# Design review: a minibinder against FliS

The target is the flagellar export chaperone FliS from Eubacteriales, possibly a single domain of it.

Target sequence: MKIYDEQEIMEMKPQELTALLYTAFLEKLRGAIKALEEGNLIGVNHLLQSCNDILERLGGGINYKAGIIADQLEALYDFCSRKLMEANVKKDKDIMLQVLKIMENISEAWSIAMEKADMEAGIDNKLESYDNYLYYEPANIDISE

Starting binder sequence: DSIIVIIIYFLIGNLPYLVSQVHGPDNTDSPDAKEYRRLKKEALKIANNPDSTKKEKRKILKKLEKFFGKVLKKFFKQNQ

Modelled complex:
């Protein structure tokens, strides 16, 4: 996974940072599943805590001016976080796989949506459009490791 | 305009997975599966038409958001 410094994160478009957070989440959750299969329970705990930190960052980046979709996304991230805490307590691979499937589908849908935006609009229109839906504070992002 | 279209595609992309989790992947005749197909068809017609107005895009986006919330609530209830 590429390491990003604070300057690079501050310069990212919100939609690009969202995509990066999804990628980082998926890598860490897949790592946690592998750690569980190998009996590395310390690794599982560490990687699932990282996943929850990313979910908190995703939820904290929601611009409440975005309306109903903002509330629905926050609820979905909260659901995933609670499930991963349950999976960590029970060491339950099936719960981890359930969350993985949810977030894989979200990440894929976001990638397609960003691709469609690139086809339809110039960069200035994209920047103005995203201001209403996403906000991230750069200092709270830990997507390396 | 482009952010409205982005959210339309985002919602369309997430709904098949959620509907399949609520009703089972083989149940293509549930009310939610039928409503999704109708909304998807309407939404893509509007989103892919360069002559579609901002008002038309906002209207279909609101329908999609409402439907997405309905399916998501069922999903949460099933997977508590």
């Amino acid at each position: 996974m590429k390491i990003y410094d604070e300057q690079e994160i501050m310069e990212m478009k919100p939609q690009e940072l969202t995509a990066l957070l999804y990628t980082a989440f998926l890598e860490k959750l897949r790592g946690a599943i592998k750690a569980l299969e190998e009996g590395n329970l310390i690794g599982v705990n560490h990687l699932l805590q990282s996943c929850n930190d990313i979910l908190e960052r995703l939820g904290g980046g929601i611009n409440y001016k975005a309306g109903i979709i903002a509330d629905q996304l926050e609820a979905l991230y909260d659901f995933c976080s609670r499930k991963l805490m349950e999976a960590n307590v029970k060491k339950d691979k099936d719960i981890m796989l359930q969350v993985l499937k949810i977030m894989e589908n979200i990440s894929e849908a976001w990638s397609i949506a960003m691709e469609k935006a690139d086809m339809e609009a110039g960069i200035d229109n994209k920047l103005e459009s995203y201001d209403n839906y996403l906000y991230y504070e750069p200092a709270n992002i830990d997507i390396s490791e | 305009d482009s952010i409205i279209v982005i959210i339309i595609y985002f919602l369309i992309g997430n709904l098949p997975y959620l509907v399949s989790q609520v009703h089972g992947p083989d149940n293509t005749d549930s009310p939610d599966a039928k409503e999704y197909r109708r909304l998807k068809k309407e939404a893509l017609k509007i989103a892919n038409n360069p002559d579609s107005t901002k008002k038309e895009k906002r209207k279909i986006l609101k329908k999609l958001e409402k439907f997405f919330g309905k399916v998501l609530k069922k999903f949460f209830k099933q997977n508590q």

All structures and binding outcomes here are computed predictions, and none comes from measurement.

## 1. p.Tyr9Glu/p.Phe10Tyr

In the starting design, which is the first template, binder Tyr9 on helix 1 rests on target Ala113 and Lys116, while binder Phe10 sits against target Leu73, Ile106, Ala109 and Trp110. In terms of predicted binding, this pair of substitutions is a large step backward. The variant has no reliable modelled pose. Added polarity probably suits this largely hydrophobic surface poorly, though neither substitution can be blamed alone.

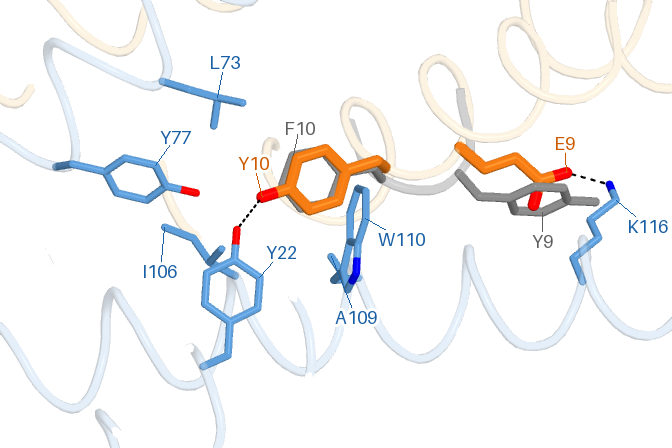
Close-up of p.Tyr9Glu/p.Phe10Tyr, with old side chains gray, new ones orange, and target Tyr22, Leu73, Tyr77, Ile106, Ala109, Trp110 and Lys116 blue. Only one of the repeated predictions is pictured each time, with dashes for its possible hydrogen bonds; only those that persist from model to model count as bonds in the text.

## 2. p.Gly13Glu

Binder Gly13, on helix 1, only grazes target Ala109. Relative to the template, p.Gly13Glu makes the predicted interaction stronger and is carried forward. Glu13 lies against target Ala109 and Ile112 and forms a salt bridge with Lys116. The charge pairing and glutamate's greater helix propensity may both help, although the binder also shifts and alters other contacts.

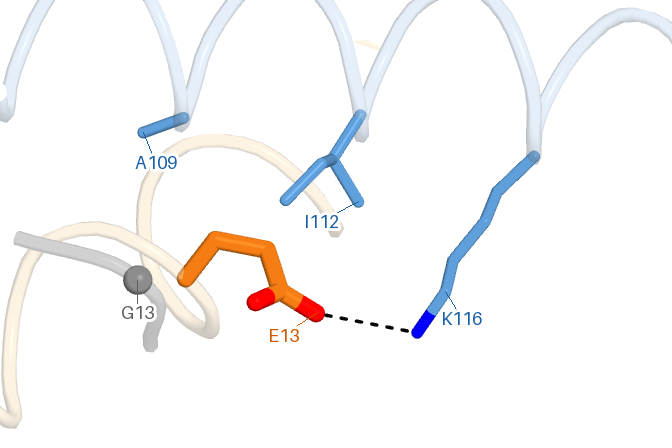
Binder p.Gly13Glu beside target Ala109, Ile112 and Lys116.

## 3. p.Tyr17Leu

Binder Tyr17, a turn further along, covers target Lys101, Ile102 and Asn105. In the p.Tyr17Leu variant, predicted recognition of the target is far poorer. Leucine retains only Asn105, and binder Glu13 loses its salt bridge. The ring's reach appears necessary to span this patch.

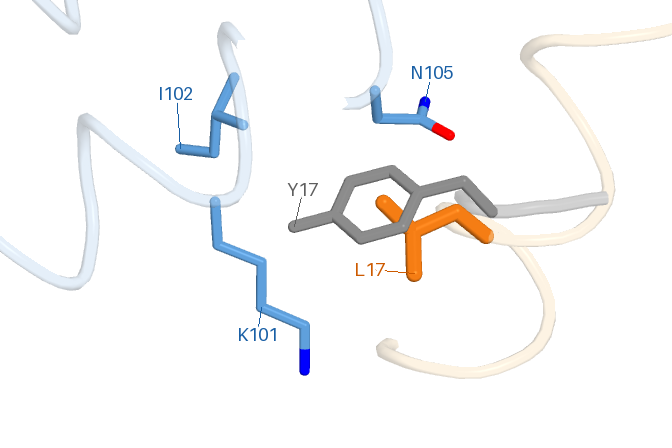
Binder p.Tyr17Leu beside target Lys101, Ile102 and Asn105.

## 4. p.Phe76Tyr

Binder Phe76, on helix 3, contacts target Ala75, Leu76 and Phe79. For predicted binding, p.Phe76Tyr is neither a gain nor a loss, so the template stands. Tyrosine hydrogen-bonds to the backbone of target Leu76 but leaves Ala75, and these changes may cancel.

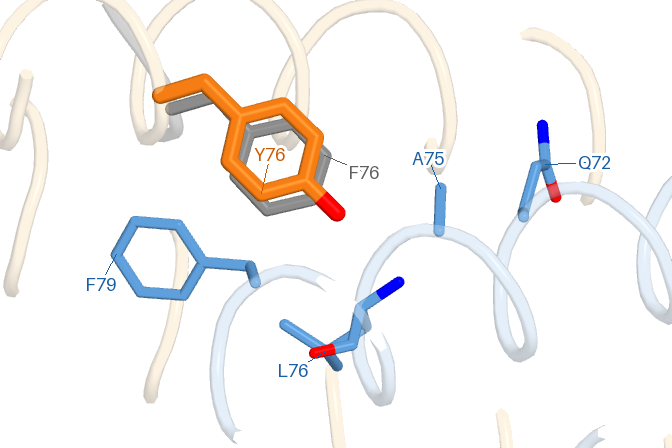
Binder p.Phe76Tyr with target Gln72, Ala75, Leu76 and Phe79.

## 5. p.Ile3Met

Binder Ile3, near the start of helix 1, has no consistent target contact in the current template. Methionine makes the modelled interaction stronger and joins the template. Met3 reaches target Gln15, Tyr133 and Leu134, while binder Ile7 gains target Trp110. A longer, flexible side chain plausibly bridges a gap that isoleucine cannot.

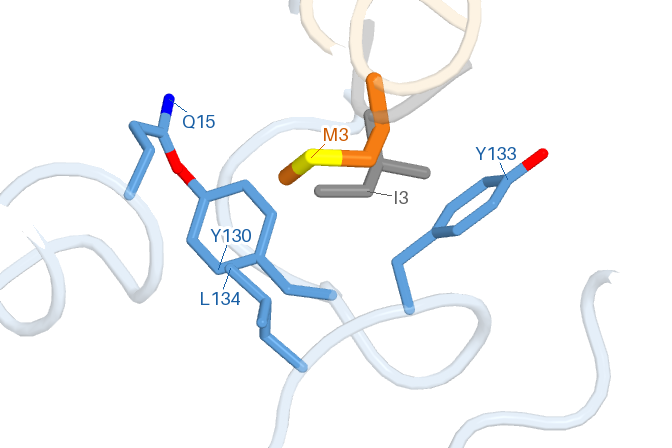
Binder p.Ile3Met with target Gln15, Tyr130, Tyr133 and Leu134.

## 6. p.Glu65Gly

Binder Glu65, on helix 3, lies against target Ile68 and Ile69 and hydrogen-bonds to the Ile69 backbone, while its own backbone bonds to target Gln72. In the p.Glu65Gly variant, predicted recognition is intact, and the template is unchanged. Glycine keeps the Gln72 bond, and binder Leu61 meets target Ile69 as binder Phe68 leaves it. The glutamate side chain therefore seems dispensable.

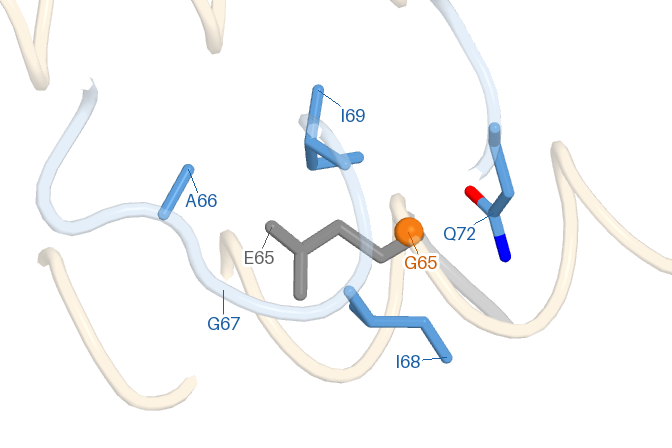
Binder p.Glu65Gly near target Ala66, Gly67, Ile68, Ile69 and Gln72.

## 7. p.Leu11Phe/p.Glu13Ser

On helix 1, binder Leu11 touches target Ile69, and binder Glu13 engages target Ala109, Ile112 and Lys116. In terms of predicted binding, the pair is a step backward. Phe11 still meets Ile69, but Ser13 keeps only Ala109, and the binder shifts. Losing the salt bridge is a plausible cost, though it cannot be separated from the added bulk at position 11.

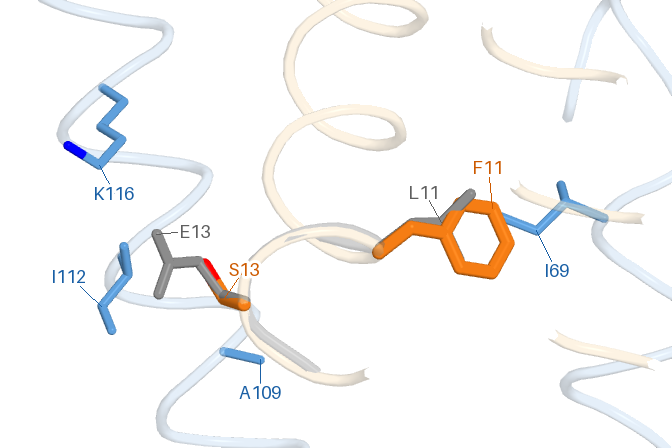
Binder p.Leu11Phe/p.Glu13Ser with target Ile69, Ala109, Ile112 and Lys116.

## 8. p.Leu72Ala/p.Phe76Gln

On helix 3, binder Leu72 leans on target Gln72, and binder Phe76 on target Ala75, Leu76 and Phe79. Together these substitutions make the predicted interaction much weaker. Ala72 has no lasting contact, and Gln76 bonds to the backbone of target Ala75 but loses Leu76. Reduced hydrophobic packing is the likely cause, with each substitution's share unknown.

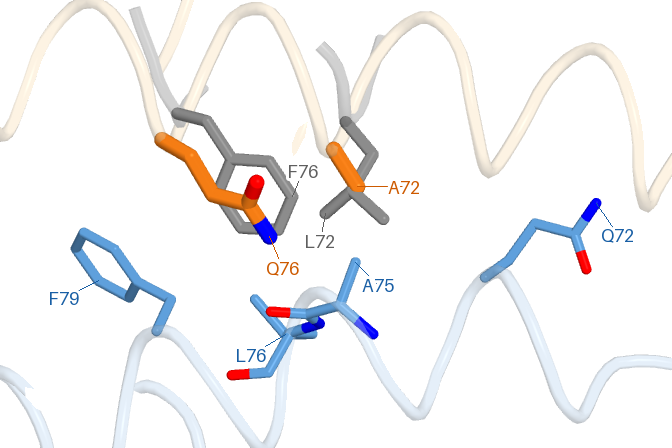
Binder p.Leu72Ala/p.Phe76Gln with target Gln72, Ala75, Leu76 and Phe79.

## 9. p.Glu65Leu

Binder Glu65 contacts target Ile68, Ile69 and Gln72 through packing and hydrogen bonds. With leucine here, predicted recognition is far poorer. The variant cannot be placed on the target with confidence, so no contacts explain the result. Since glycine is tolerated, a bulky nonpolar group beside the target's backbone is a likelier problem than loss of the charge.

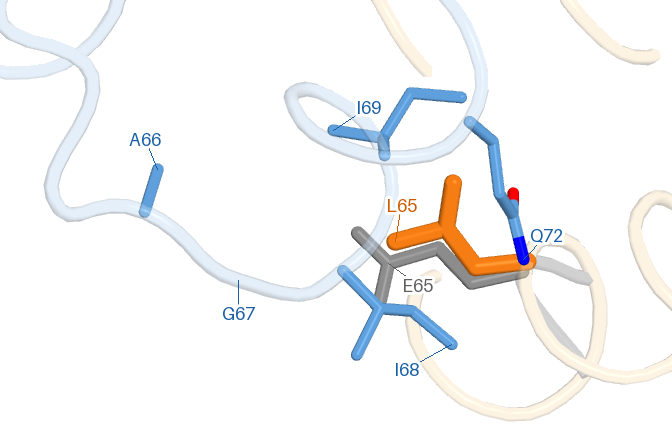
The p.Glu65Leu variant laid onto the template's pose, with target Ala66, Gly67, Ile68, Ile69 and Gln72.

## 10. p.Tyr9Met

Binder Tyr9 lies across target Ala113, Lys116 and Ala117. For predicted binding, p.Tyr9Met is a step backward. Methionine loses Ala117, and new salt bridges from binder Lys54 and Arg58 to target Asp131 do not rescue the variant. A broad ring probably covers these small alanines better.

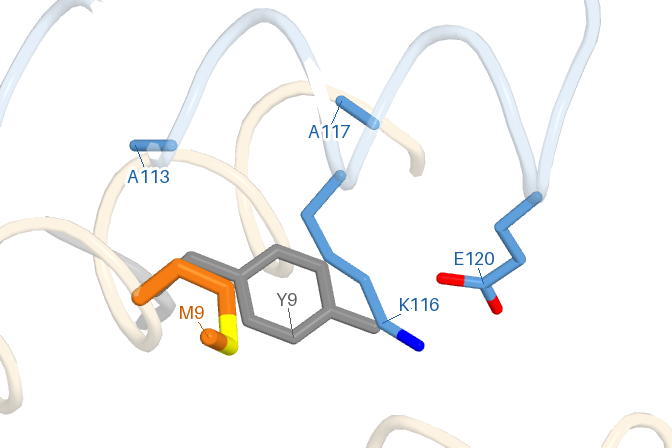
Binder p.Tyr9Met beside target Ala113, Lys116, Ala117 and Glu120.

## 11. p.Met3Leu

Binder Met3 touches target Gln15, Tyr133 and Leu134. Relative to the template, p.Met3Leu makes the computed interaction weaker. Leucine, like the isoleucine that Met3 replaces, holds no consistent contact. This suggests that reach matters here beyond hydrophobicity alone.

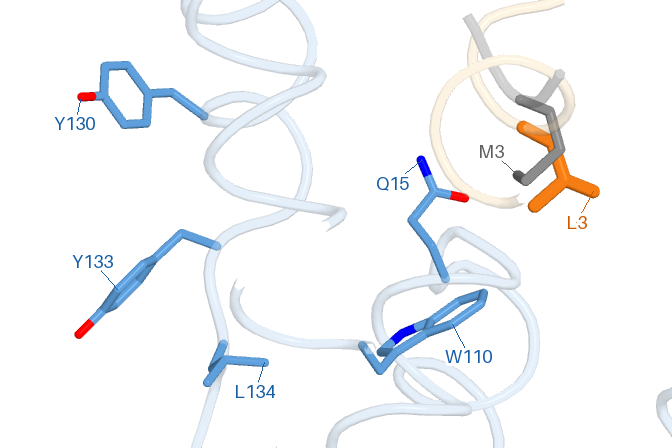
Binder p.Met3Leu with target Gln15, Trp110, Tyr130, Tyr133 and Leu134.

## 12. p.Ile7Leu/p.Asn14Phe

On helix 1, binder Ile7 contacts target Trp110 and Tyr133, while binder Asn14 only skims target Asn105, Ile106 and Ala109. In this variant, predicted recognition is far better, and both substitutions enter the template. Leu7 sits against target Ile69 and Trp110, and Phe14 against target Leu76, Asn105 and Ile106. The ring may fill an underused hydrophobic space while leucine adjusts the fit, but neither is tested alone.

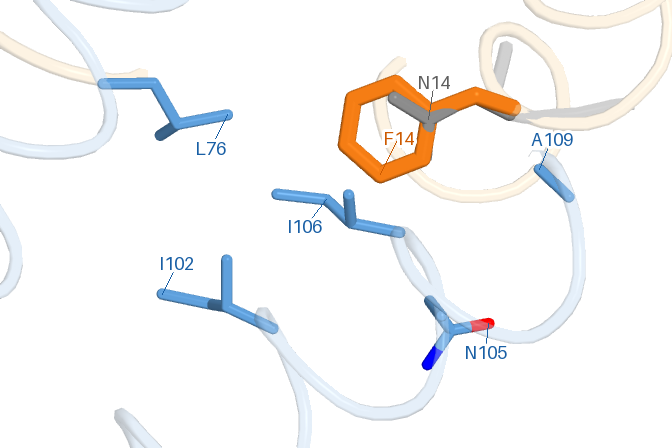
Binder p.Asn14Phe among target Leu76, Ile102, Asn105, Ile106 and Ala109.

## 13. p.Ile6Leu/p.Asn48Asp

Binder Ile6, on helix 1, contacts target Gln15, Trp110, Met114 and Ala117, and binder Asn48, on helix 2, just brushes target Glu120. In predicted binding, the pair is neither a gain nor a loss, and it is not kept. Leu6 adds target Ala113, while Asp48 brings a like charge near Glu120. The effects may offset each other, or both may be small.

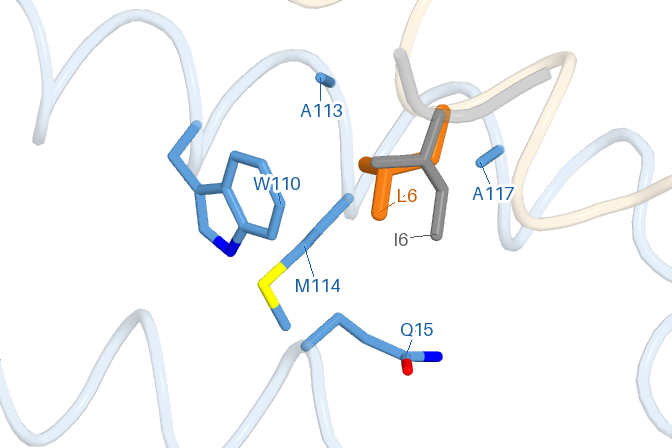
Binder p.Ile6Leu with target Gln15, Trp110, Ala113, Met114 and Ala117.

## 14. p.Val5Tyr

Binder Val5, on helix 1, touches target Ala117. Tyrosine makes the predicted interaction neither stronger nor weaker, so valine stays. The ring extends to target Glu120, but this contact is perhaps too peripheral to matter.

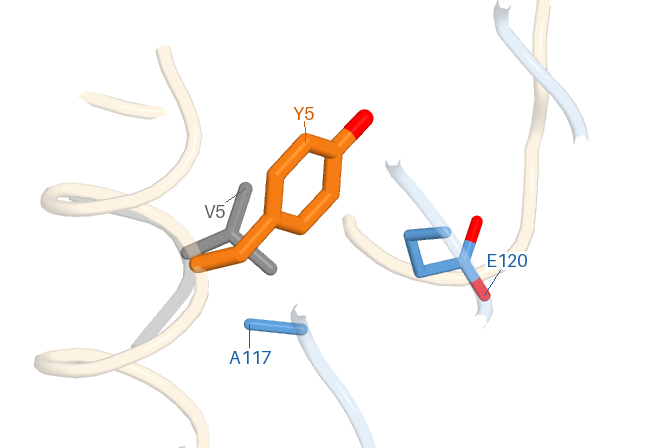
Binder p.Val5Tyr beside target Ala117 and Glu120.

## 15. p.Phe76Trp

Binder Phe76 rests on target Ala75, Leu76 and Phe79. In the p.Phe76Trp variant, predicted recognition is intact but no better, and the template keeps phenylalanine. Tryptophan meets the same residues. Taken with the tyrosine result, this suggests that the patch accepts aromatic rings without rewarding extra size.

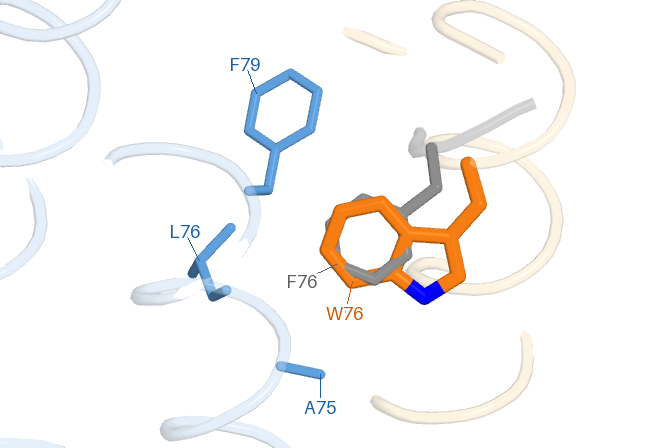
Binder p.Phe76Trp beside target Ala75, Leu76 and Phe79.

## 16. p.Ile6Thr

Binder Ile6 sits among target Gln15, Trp110, Met114 and Ala117. In terms of predicted binding, p.Ile6Thr is about level with the template and is not carried forward. Thr6 gives up Gln15 and Ala117 but gains target Ala113, and binder Ser2 hydrogen-bonds to Gln15, which may compensate.

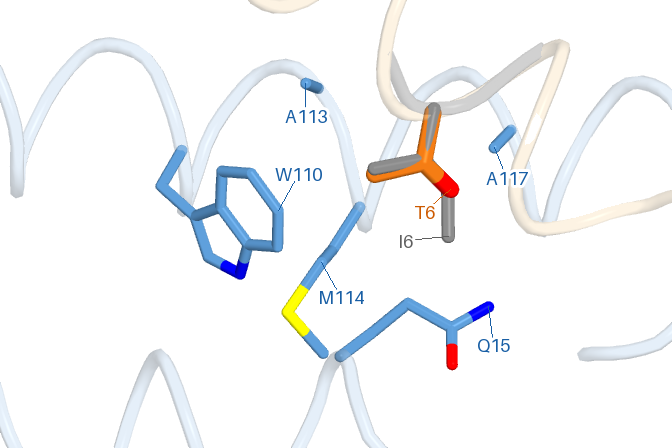
Binder p.Ile6Thr with target Gln15, Trp110, Ala113, Met114 and Ala117.

## The resulting design

The best design is variant 12, which carries p.Ile3Met/p.Ile7Leu/p.Gly13Glu/p.Asn14Phe and is predicted to bind far better than the start.

Final binder sequence: DSMIVILIYFLIEFLPYLVSQVHGPDNTDSPDAKEYRRLKKEALKIANNPDSTKKEKRKILKKLEKFFGKVLKKFFKQNQ

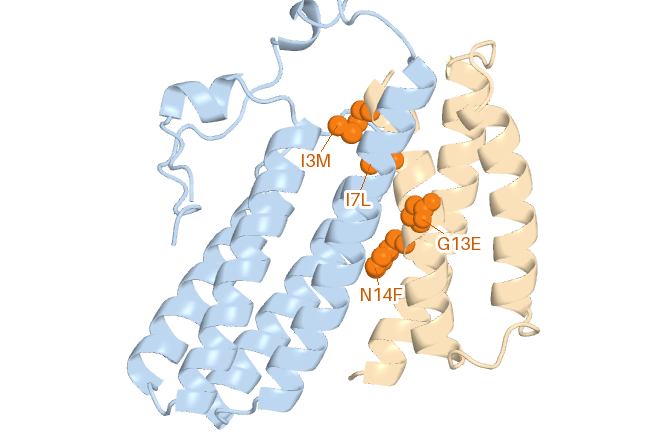
The whole final complex, with the target pale blue, the binder pale orange and side chains that differ from the start as orange spheres.

## What this target wants from a binder

The predictions favor a hydrophobic face on binder helix 1, with Leu7, Phe10 and Phe14 covering target Ile69, Leu73, Leu76, Ile106 and Trp110. The support for Leu7 and Phe14 applies to them as a pair. Around this core, the models prefer tyrosines at binder positions 9 and 17, a glutamate at 13 facing target Lys116, and a long, flexible methionine at 3, which meets target Gln15 and Tyr64 in the final complex.

On helix 3, they favor retaining binder Leu72 together with an aromatic residue at 76, whose ring lies on target Leu76 and Phe79. Binder Phe68, Phe75 and Asn79 also contact the target, but their alternatives are untested. Binder positions 5 and 6 accept the substitutions tried without predicted benefit.

The predictions argue against replacing binder Tyr9 with methionine, or placing leucine at 3, 17 or 65. They also disfavor combining bulk at 11 with serine at 13, and making the 9/10 pair more polar or the 72/76 pair smaller and more polar.